Biochemist: The target is a DUF503 domain-containing protein from Actinomycetota.

Its sequence is: MRHRPLRLPGSQGRGRDRDLRRARDPTDVGHLHVALRLPACHSLKEKRALIKPILDGARRRYQVAAAEVGYQDKWQRAELGFAAVAGSARHVTDVLQSVERFVWSFPEVEVLETSSGFVDA

The starting minibinder is: SAEELDREILANAEKHADLGDEARVLMKKIKAAGGSENLEELKAEYKKVKAQMREVRREYMRAKAERNAL

Structural biologist: All structures and binding changes here are computational predictions, not experimental observations.

Biochemist: What does p.His16Phe/p.Lys28Gln do in the binder's first helix?

Structural biologist: It ranks far worse than the starting design, which remains the parent. Binder His16 rests against target Pro107, while binder Lys28 only grazes target Gln97 and Glu100. The mutant cannot be placed reliably on the target, so neither substitution can be singled out.

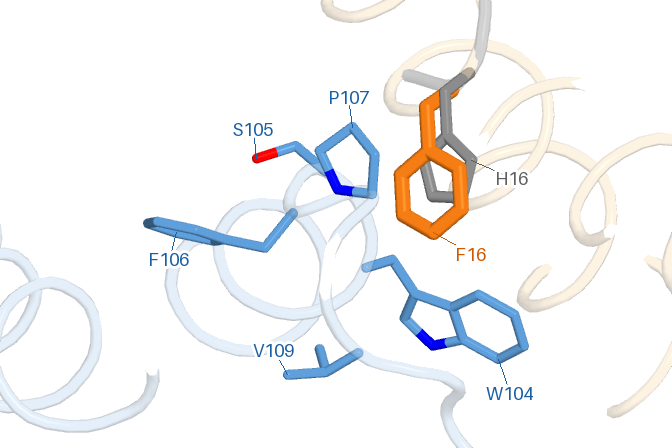
Binder p.His16Phe overlaid on the parent's pose near target Pro107, with the old side chain gray, the new one orange and target residues blue. The close-ups each come from a single predicted structure, whose polar contacts are dashed; the discussion ignores those that don't recur across predictions.

Biochemist: And p.Asp21Leu/p.Met27Glu, in the same helix?

Structural biologist: The predicted effect is strongly negative. In the parent, Asp21 forms a salt bridge with target Arg101, and Met27 lies against target Trp104. No dependable complex emerges for the mutant. Losing the charge pair could hurt, as could putting a carboxylate against an aromatic ring.

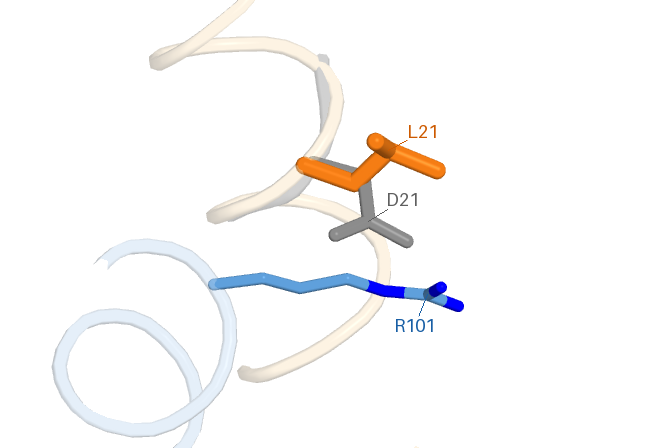
Binder p.Asp21Leu overlaid on the parent's pose beside target Arg101.

Biochemist: What about p.Asp21Glu alone?

Structural biologist: It ranks far worse, with no convincing binding mode. Glutamate keeps the charge that pairs with target Arg101 but adds a methylene group. This parent may be sensitive to side-chain length there, though the contacts do not explain so large a drop.

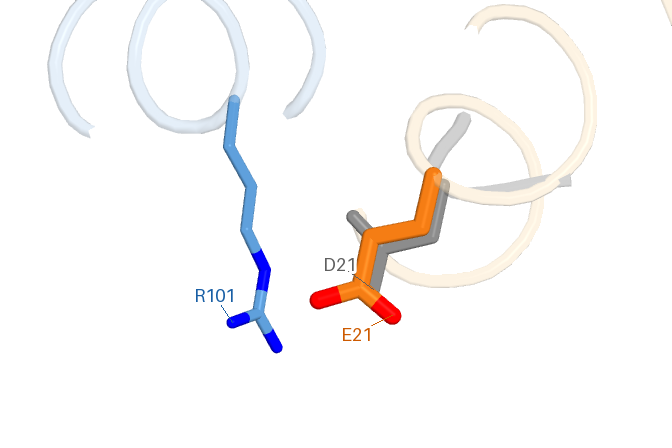
Binder p.Asp21Glu superimposed on the parent, with target Arg101.

Biochemist: How does p.Arg24Phe fare, a turn further along?

Structural biologist: It ranks better and becomes the parent. Binder Arg24 lies against target Glu100, Arg101 and Trp104, bringing its positive charge close to that of Arg101. Phenylalanine keeps those neighbors and also reaches target Gln97. It probably relieves repulsion while offering a flat, nonpolar face to the tryptophan and the nearby side-chain stems. Elsewhere, binder Lys28 gains a hydrogen bond to target Gln97, and binder Tyr46 settles against target Trp104.

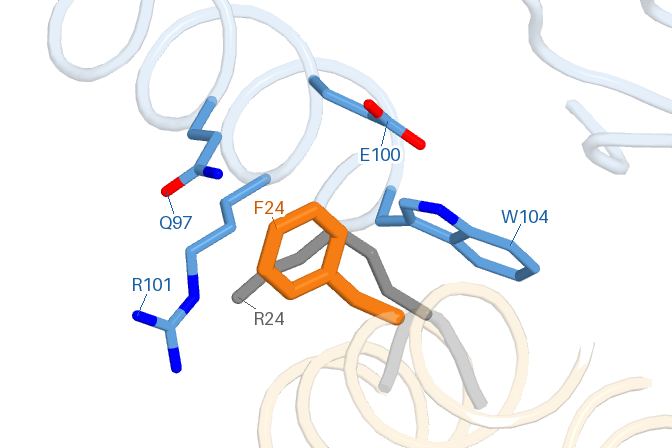
Binder p.Arg24Phe among target Gln97, Glu100, Arg101 and Trp104.

Biochemist: On that parent, what comes of p.Phe24Lys/p.Lys31Asn?

Structural biologist: The pair is expected to reduce affinity sharply, and the mutant's placement is uncertain. Lysine removes the binder's aromatic ring and returns a positive charge near target Arg101. Binder Lys31, also in the first helix, hydrogen-bonds to target Thr114, including its backbone, and asparagine may be too short to do so. Either change could be responsible.

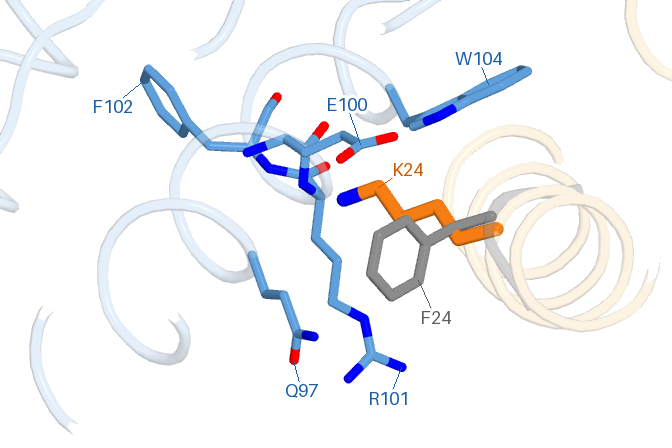
Binder p.Phe24Lys overlaid on the parent's pose near target Arg101 and Trp104.

Biochemist: In the second helix, what does p.Met53Phe/p.Met61Arg do?

Structural biologist: That mutant ranks far worse. Binder Met53 contacts target Trp104, and binder Met61 contacts target Glu108. A rigid ring may not fit where flexible methionine does, but without a trustworthy pose I cannot separate that from the effect of the added arginine.

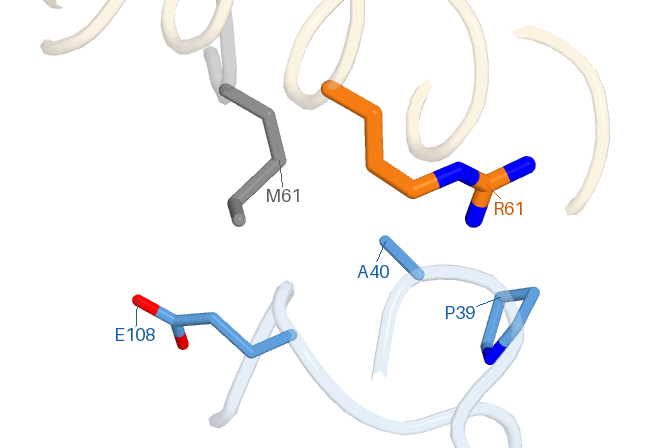
Binder p.Met61Arg with target Pro39, Ala40 and Glu108.

Biochemist: And p.Lys31Arg/p.Lys50Met, with a substitution in each helix?

Structural biologist: The predicted effect is large and negative. Binder Arg31 preserves the hydrogen bonding to target Thr114. Binder Met50 still touches target Trp104, but loses the lysine's salt bridge to target Glu110 and its hydrogen bond to the backbone of target Val111. Methionine mimics lysine's nonpolar stem without its charged tip, so that loss is the likelier cause, although it is not isolated.

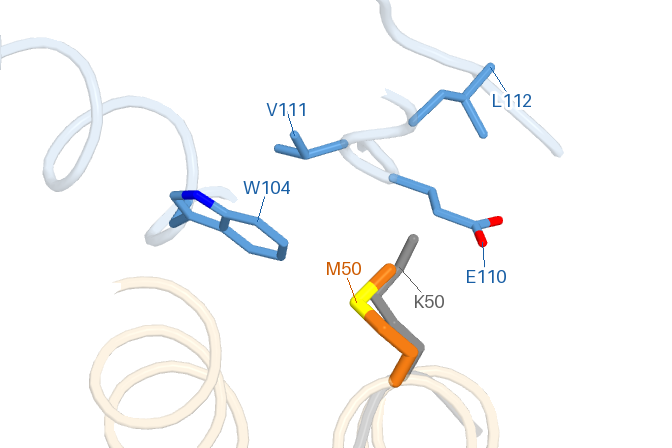
Binder p.Lys50Met with target Trp104, Glu110 and Val111.

Biochemist: What happens with p.Lys28Pro?

Structural biologist: It ranks far worse, and no reliable arrangement is found. Proline cannot make binder Lys28's hydrogen bond to target Gln97. It also lacks the backbone amide hydrogen that a helix uses, so it may distort the binder's first helix.

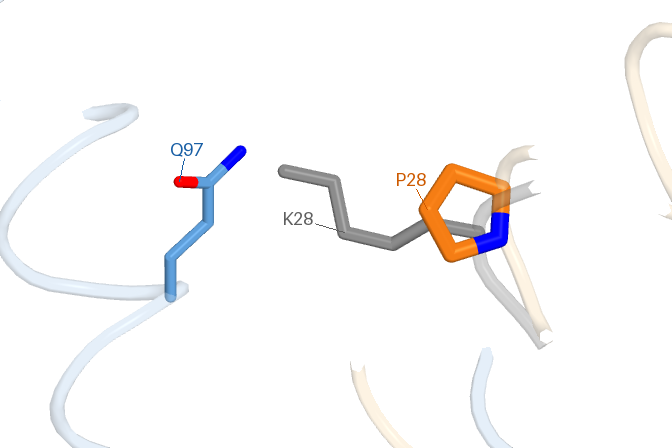
Binder p.Lys28Pro superimposed on the parent beside target Gln97.

Biochemist: How about p.Leu10Ala/p.His16Phe, early in the first helix?

Structural biologist: This pair is expected to enhance affinity, and both substitutions enter the parent. Binder position 10 has no persistent target contact before or after. Where binder His16 meets target Pro107, Phe16 spreads across target Ser105, Phe106 and Pro107. A nonpolar ring plausibly suits that aromatic and proline surface, though Ala10 may contribute indirectly. The same substitution ranks far worse alongside p.Lys28Gln in the starting design, so its partner or background evidently matters.

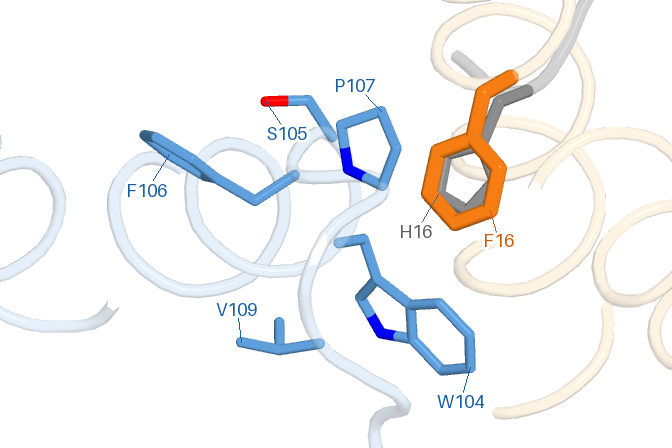
Binder p.His16Phe with target Ser105, Phe106 and Pro107.

Biochemist: What is predicted for p.Asp21Glu/p.Phe24Asp?

Structural biologist: A strongly negative effect, with no credible docked structure. Aspartate removes binder Phe24's broad contact with the target helix and puts negative charge near target Glu100. The other substitution lengthens the binder's partner for target Arg101 and is unfavorable alone in the starting design, so both may contribute.

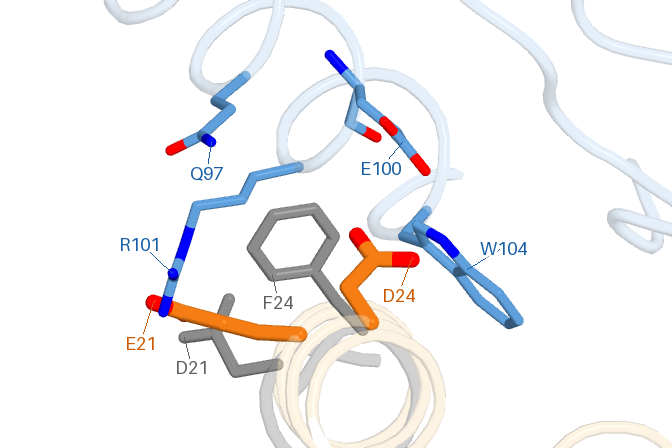
Binder p.Asp21Glu/p.Phe24Asp overlaid on the parent's pose near target Glu100, Arg101 and Trp104.

Biochemist: And p.Ala23Pro/p.Arg54His?

Structural biologist: It ranks far worse. Binder Pro23 touches target Trp104 as alanine does, but may strain the first helix. In the second, the shorter, mostly neutral His54 loses arginine's salt bridge to target Glu110. Binder Lys50 also loses its hydrogen bond to the backbone of target Val111. Added packing between binder Asp21 and target Arg101 apparently does not compensate.

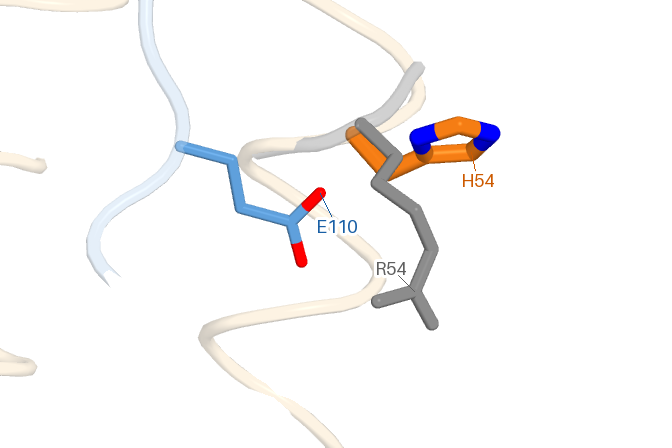
Binder p.Arg54His beside target Glu110.

Biochemist: Where does p.Asn12Leu/p.Ala23Gly rank?

Structural biologist: Better than the parent, so both first-helix substitutions are carried forward. Binder residue 12 makes no lasting target contact in either form, and binder Gly23 only brushes target Trp104, which alanine rests against. The contacts do not explain the gain. Leucine might stabilize the helix, or removing a methyl group might give the tryptophan room.

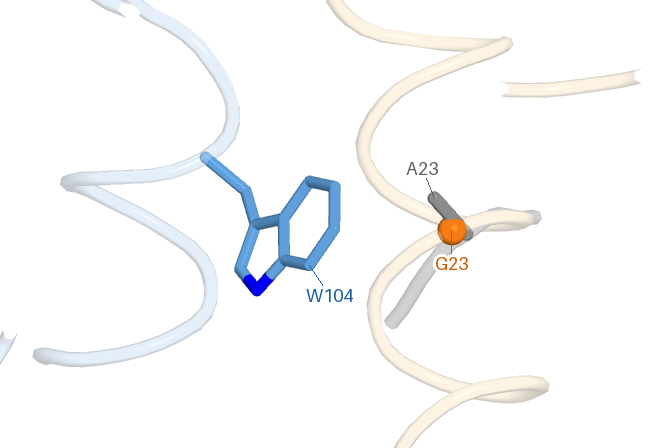
Binder p.Ala23Gly beside target Trp104.

Biochemist: What does p.Phe16His/p.Asp21Glu do in this background?

Structural biologist: Its predicted effect is negative. Binder His16 keeps contact with target Phe106 and Pro107, and trades packing against target Ser105 for a hydrogen bond to its backbone. Binder Glu21 retains the salt bridge to target Arg101 and adds packing there. Binder Tyr60 and Met61 also gain packing, against target Glu108 and Ala40 respectively. These contacts do not account for the decline, but histidine may cost more to strip of water, and glutamate more to hold still.

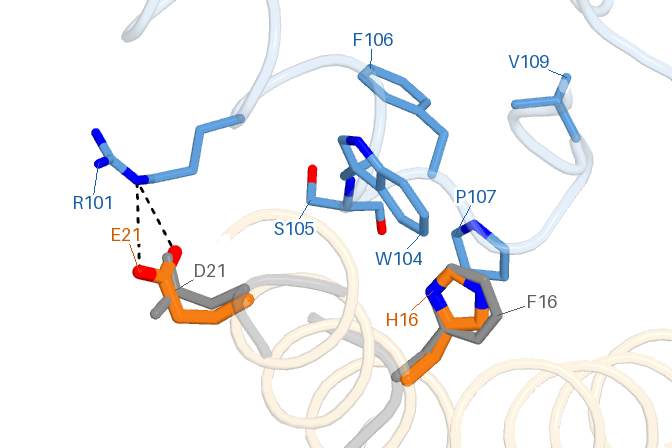
Binder p.Phe16His/p.Asp21Glu with target Arg101, Ser105, Phe106 and Pro107.

Biochemist: What about p.Tyr46Leu/p.Met61Tyr, in the second helix?

Structural biologist: The predicted effect is about neutral, and the parent stays. Binder Leu46 only skims target Trp104, where tyrosine makes fuller contact, and binder residue 61 switches from target Glu108 to Ala40. Binder Ala17 gains packing against target Ser105, while binder Met27 loses it with target Thr114, as do binder Lys50 and Arg57 with target Glu110. The gains and losses may cancel.

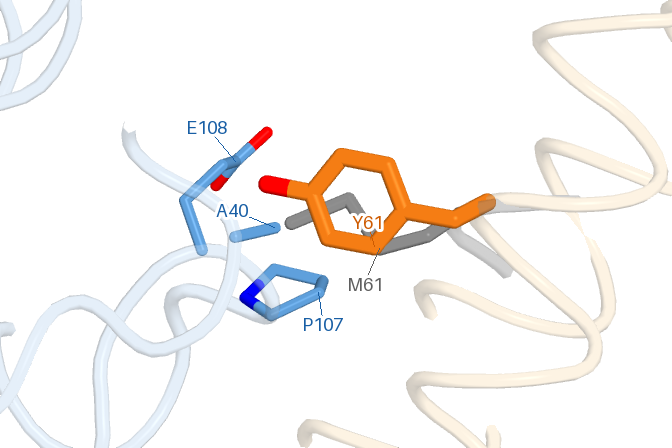
Binder p.Met61Tyr with target Ala40, Pro107 and Glu108.

Biochemist: How does p.Ala13Met/p.Phe24Trp compare?

Structural biologist: It ranks far worse and has no well-defined position on the target. Binder Ala13 has no stable target contact, whereas Phe24 nestles among target Gln97, Glu100, Arg101 and Trp104. Tryptophan may be too bulky for that site, though an effect of the methionine cannot be excluded.

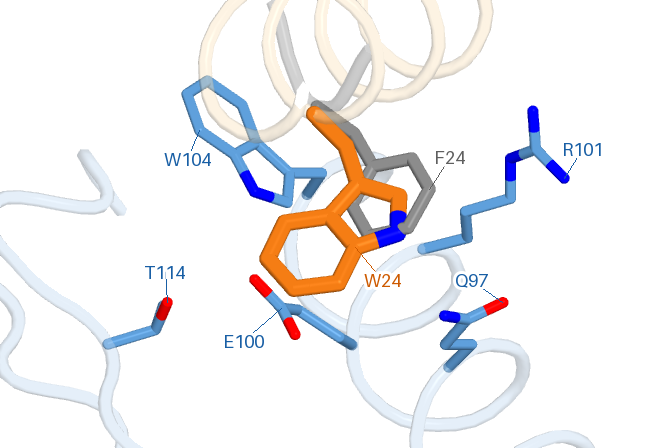
Binder p.Phe24Trp superimposed on the parent among target Gln97, Glu100, Arg101 and Trp104.

Biochemist: And p.Ala17Val/p.Arg57Ser?

Structural biologist: It is expected to reduce affinity greatly, and the binding mode is unresolved. From the second helix, binder Arg57 lies along target Pro39, Pro107 and Glu110 and hydrogen-bonds to the backbone of target Pro107 and Val109. Serine is probably too short to replace it. Binder Ala17 only grazes target Ser105, but branched valine could crowd that spot or weaken the first helix.

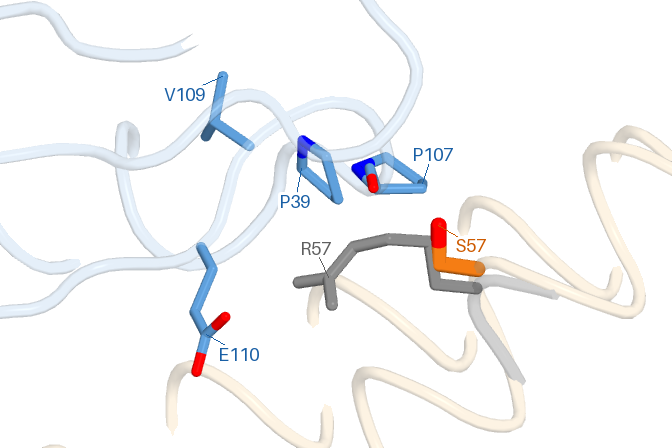
Binder p.Arg57Ser overlaid on the parent's pose near target Pro39, Pro107, Val109 and Glu110.

Biochemist: What is the effect of p.Phe16Lys?

Structural biologist: The mutant ranks far worse, with no dependable pose. The binder's ring over target Ser105, Phe106 and Pro107 gives way to a flexible, charged chain, which probably suits that largely nonpolar patch poorly.

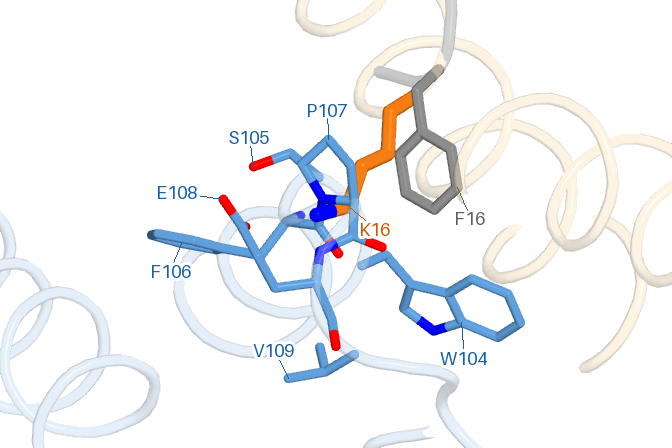
Binder p.Phe16Lys superimposed on the parent near target Ser105, Phe106 and Pro107.

Biochemist: Which design ranks best overall?

Structural biologist: The one carrying p.Leu10Ala/p.Asn12Leu/p.His16Phe/p.Ala23Gly/p.Arg24Phe. It ranks far better than the start, and its interface is predicted with confidence.

Its sequence is: SAEELDREIAALAEKFADLGDEGFVLMKKIKAAGGSENLEELKAEYKKVKAQMREVRREYMRAKAERNAL

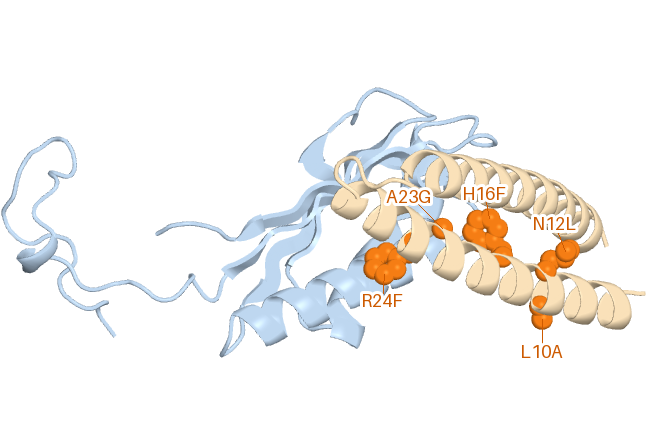
The whole final complex, with the target pale blue, the binder pale orange and side chains that differ from the start as orange spheres.

Biochemist: So what does this target want from a binder?

Structural biologist: The predictions favor phenylalanine at binder position 24, against the target helix around Arg101 and Trp104, and at position 16, over target Ser105 to Pro107. Binder Met27, Tyr46, Met53 and the stem of Lys50 complete a largely nonpolar setting for target Trp104.

Around that core, they favor aspartate at binder position 21 for target Arg101, and long, basic side chains along the target's strands and loop. Binder Lys31 reaches target Thr114, binder Lys50 and Arg54 pair with target Glu110, and binder Lys50 and Arg57 hydrogen-bond to the target backbone. Binder Tyr60 and Met61 meet target Glu108, although positions 46 and 61 tolerate a joint change.

They disfavor lysine at binder position 16, charge or extra bulk at 24, proline in the first helix, and removal of the basic side chains at 50, 54 and 57. Several of those lessons come from paired substitutions, so they are less certain than the predicted benefit of phenylalanine over arginine at position 24.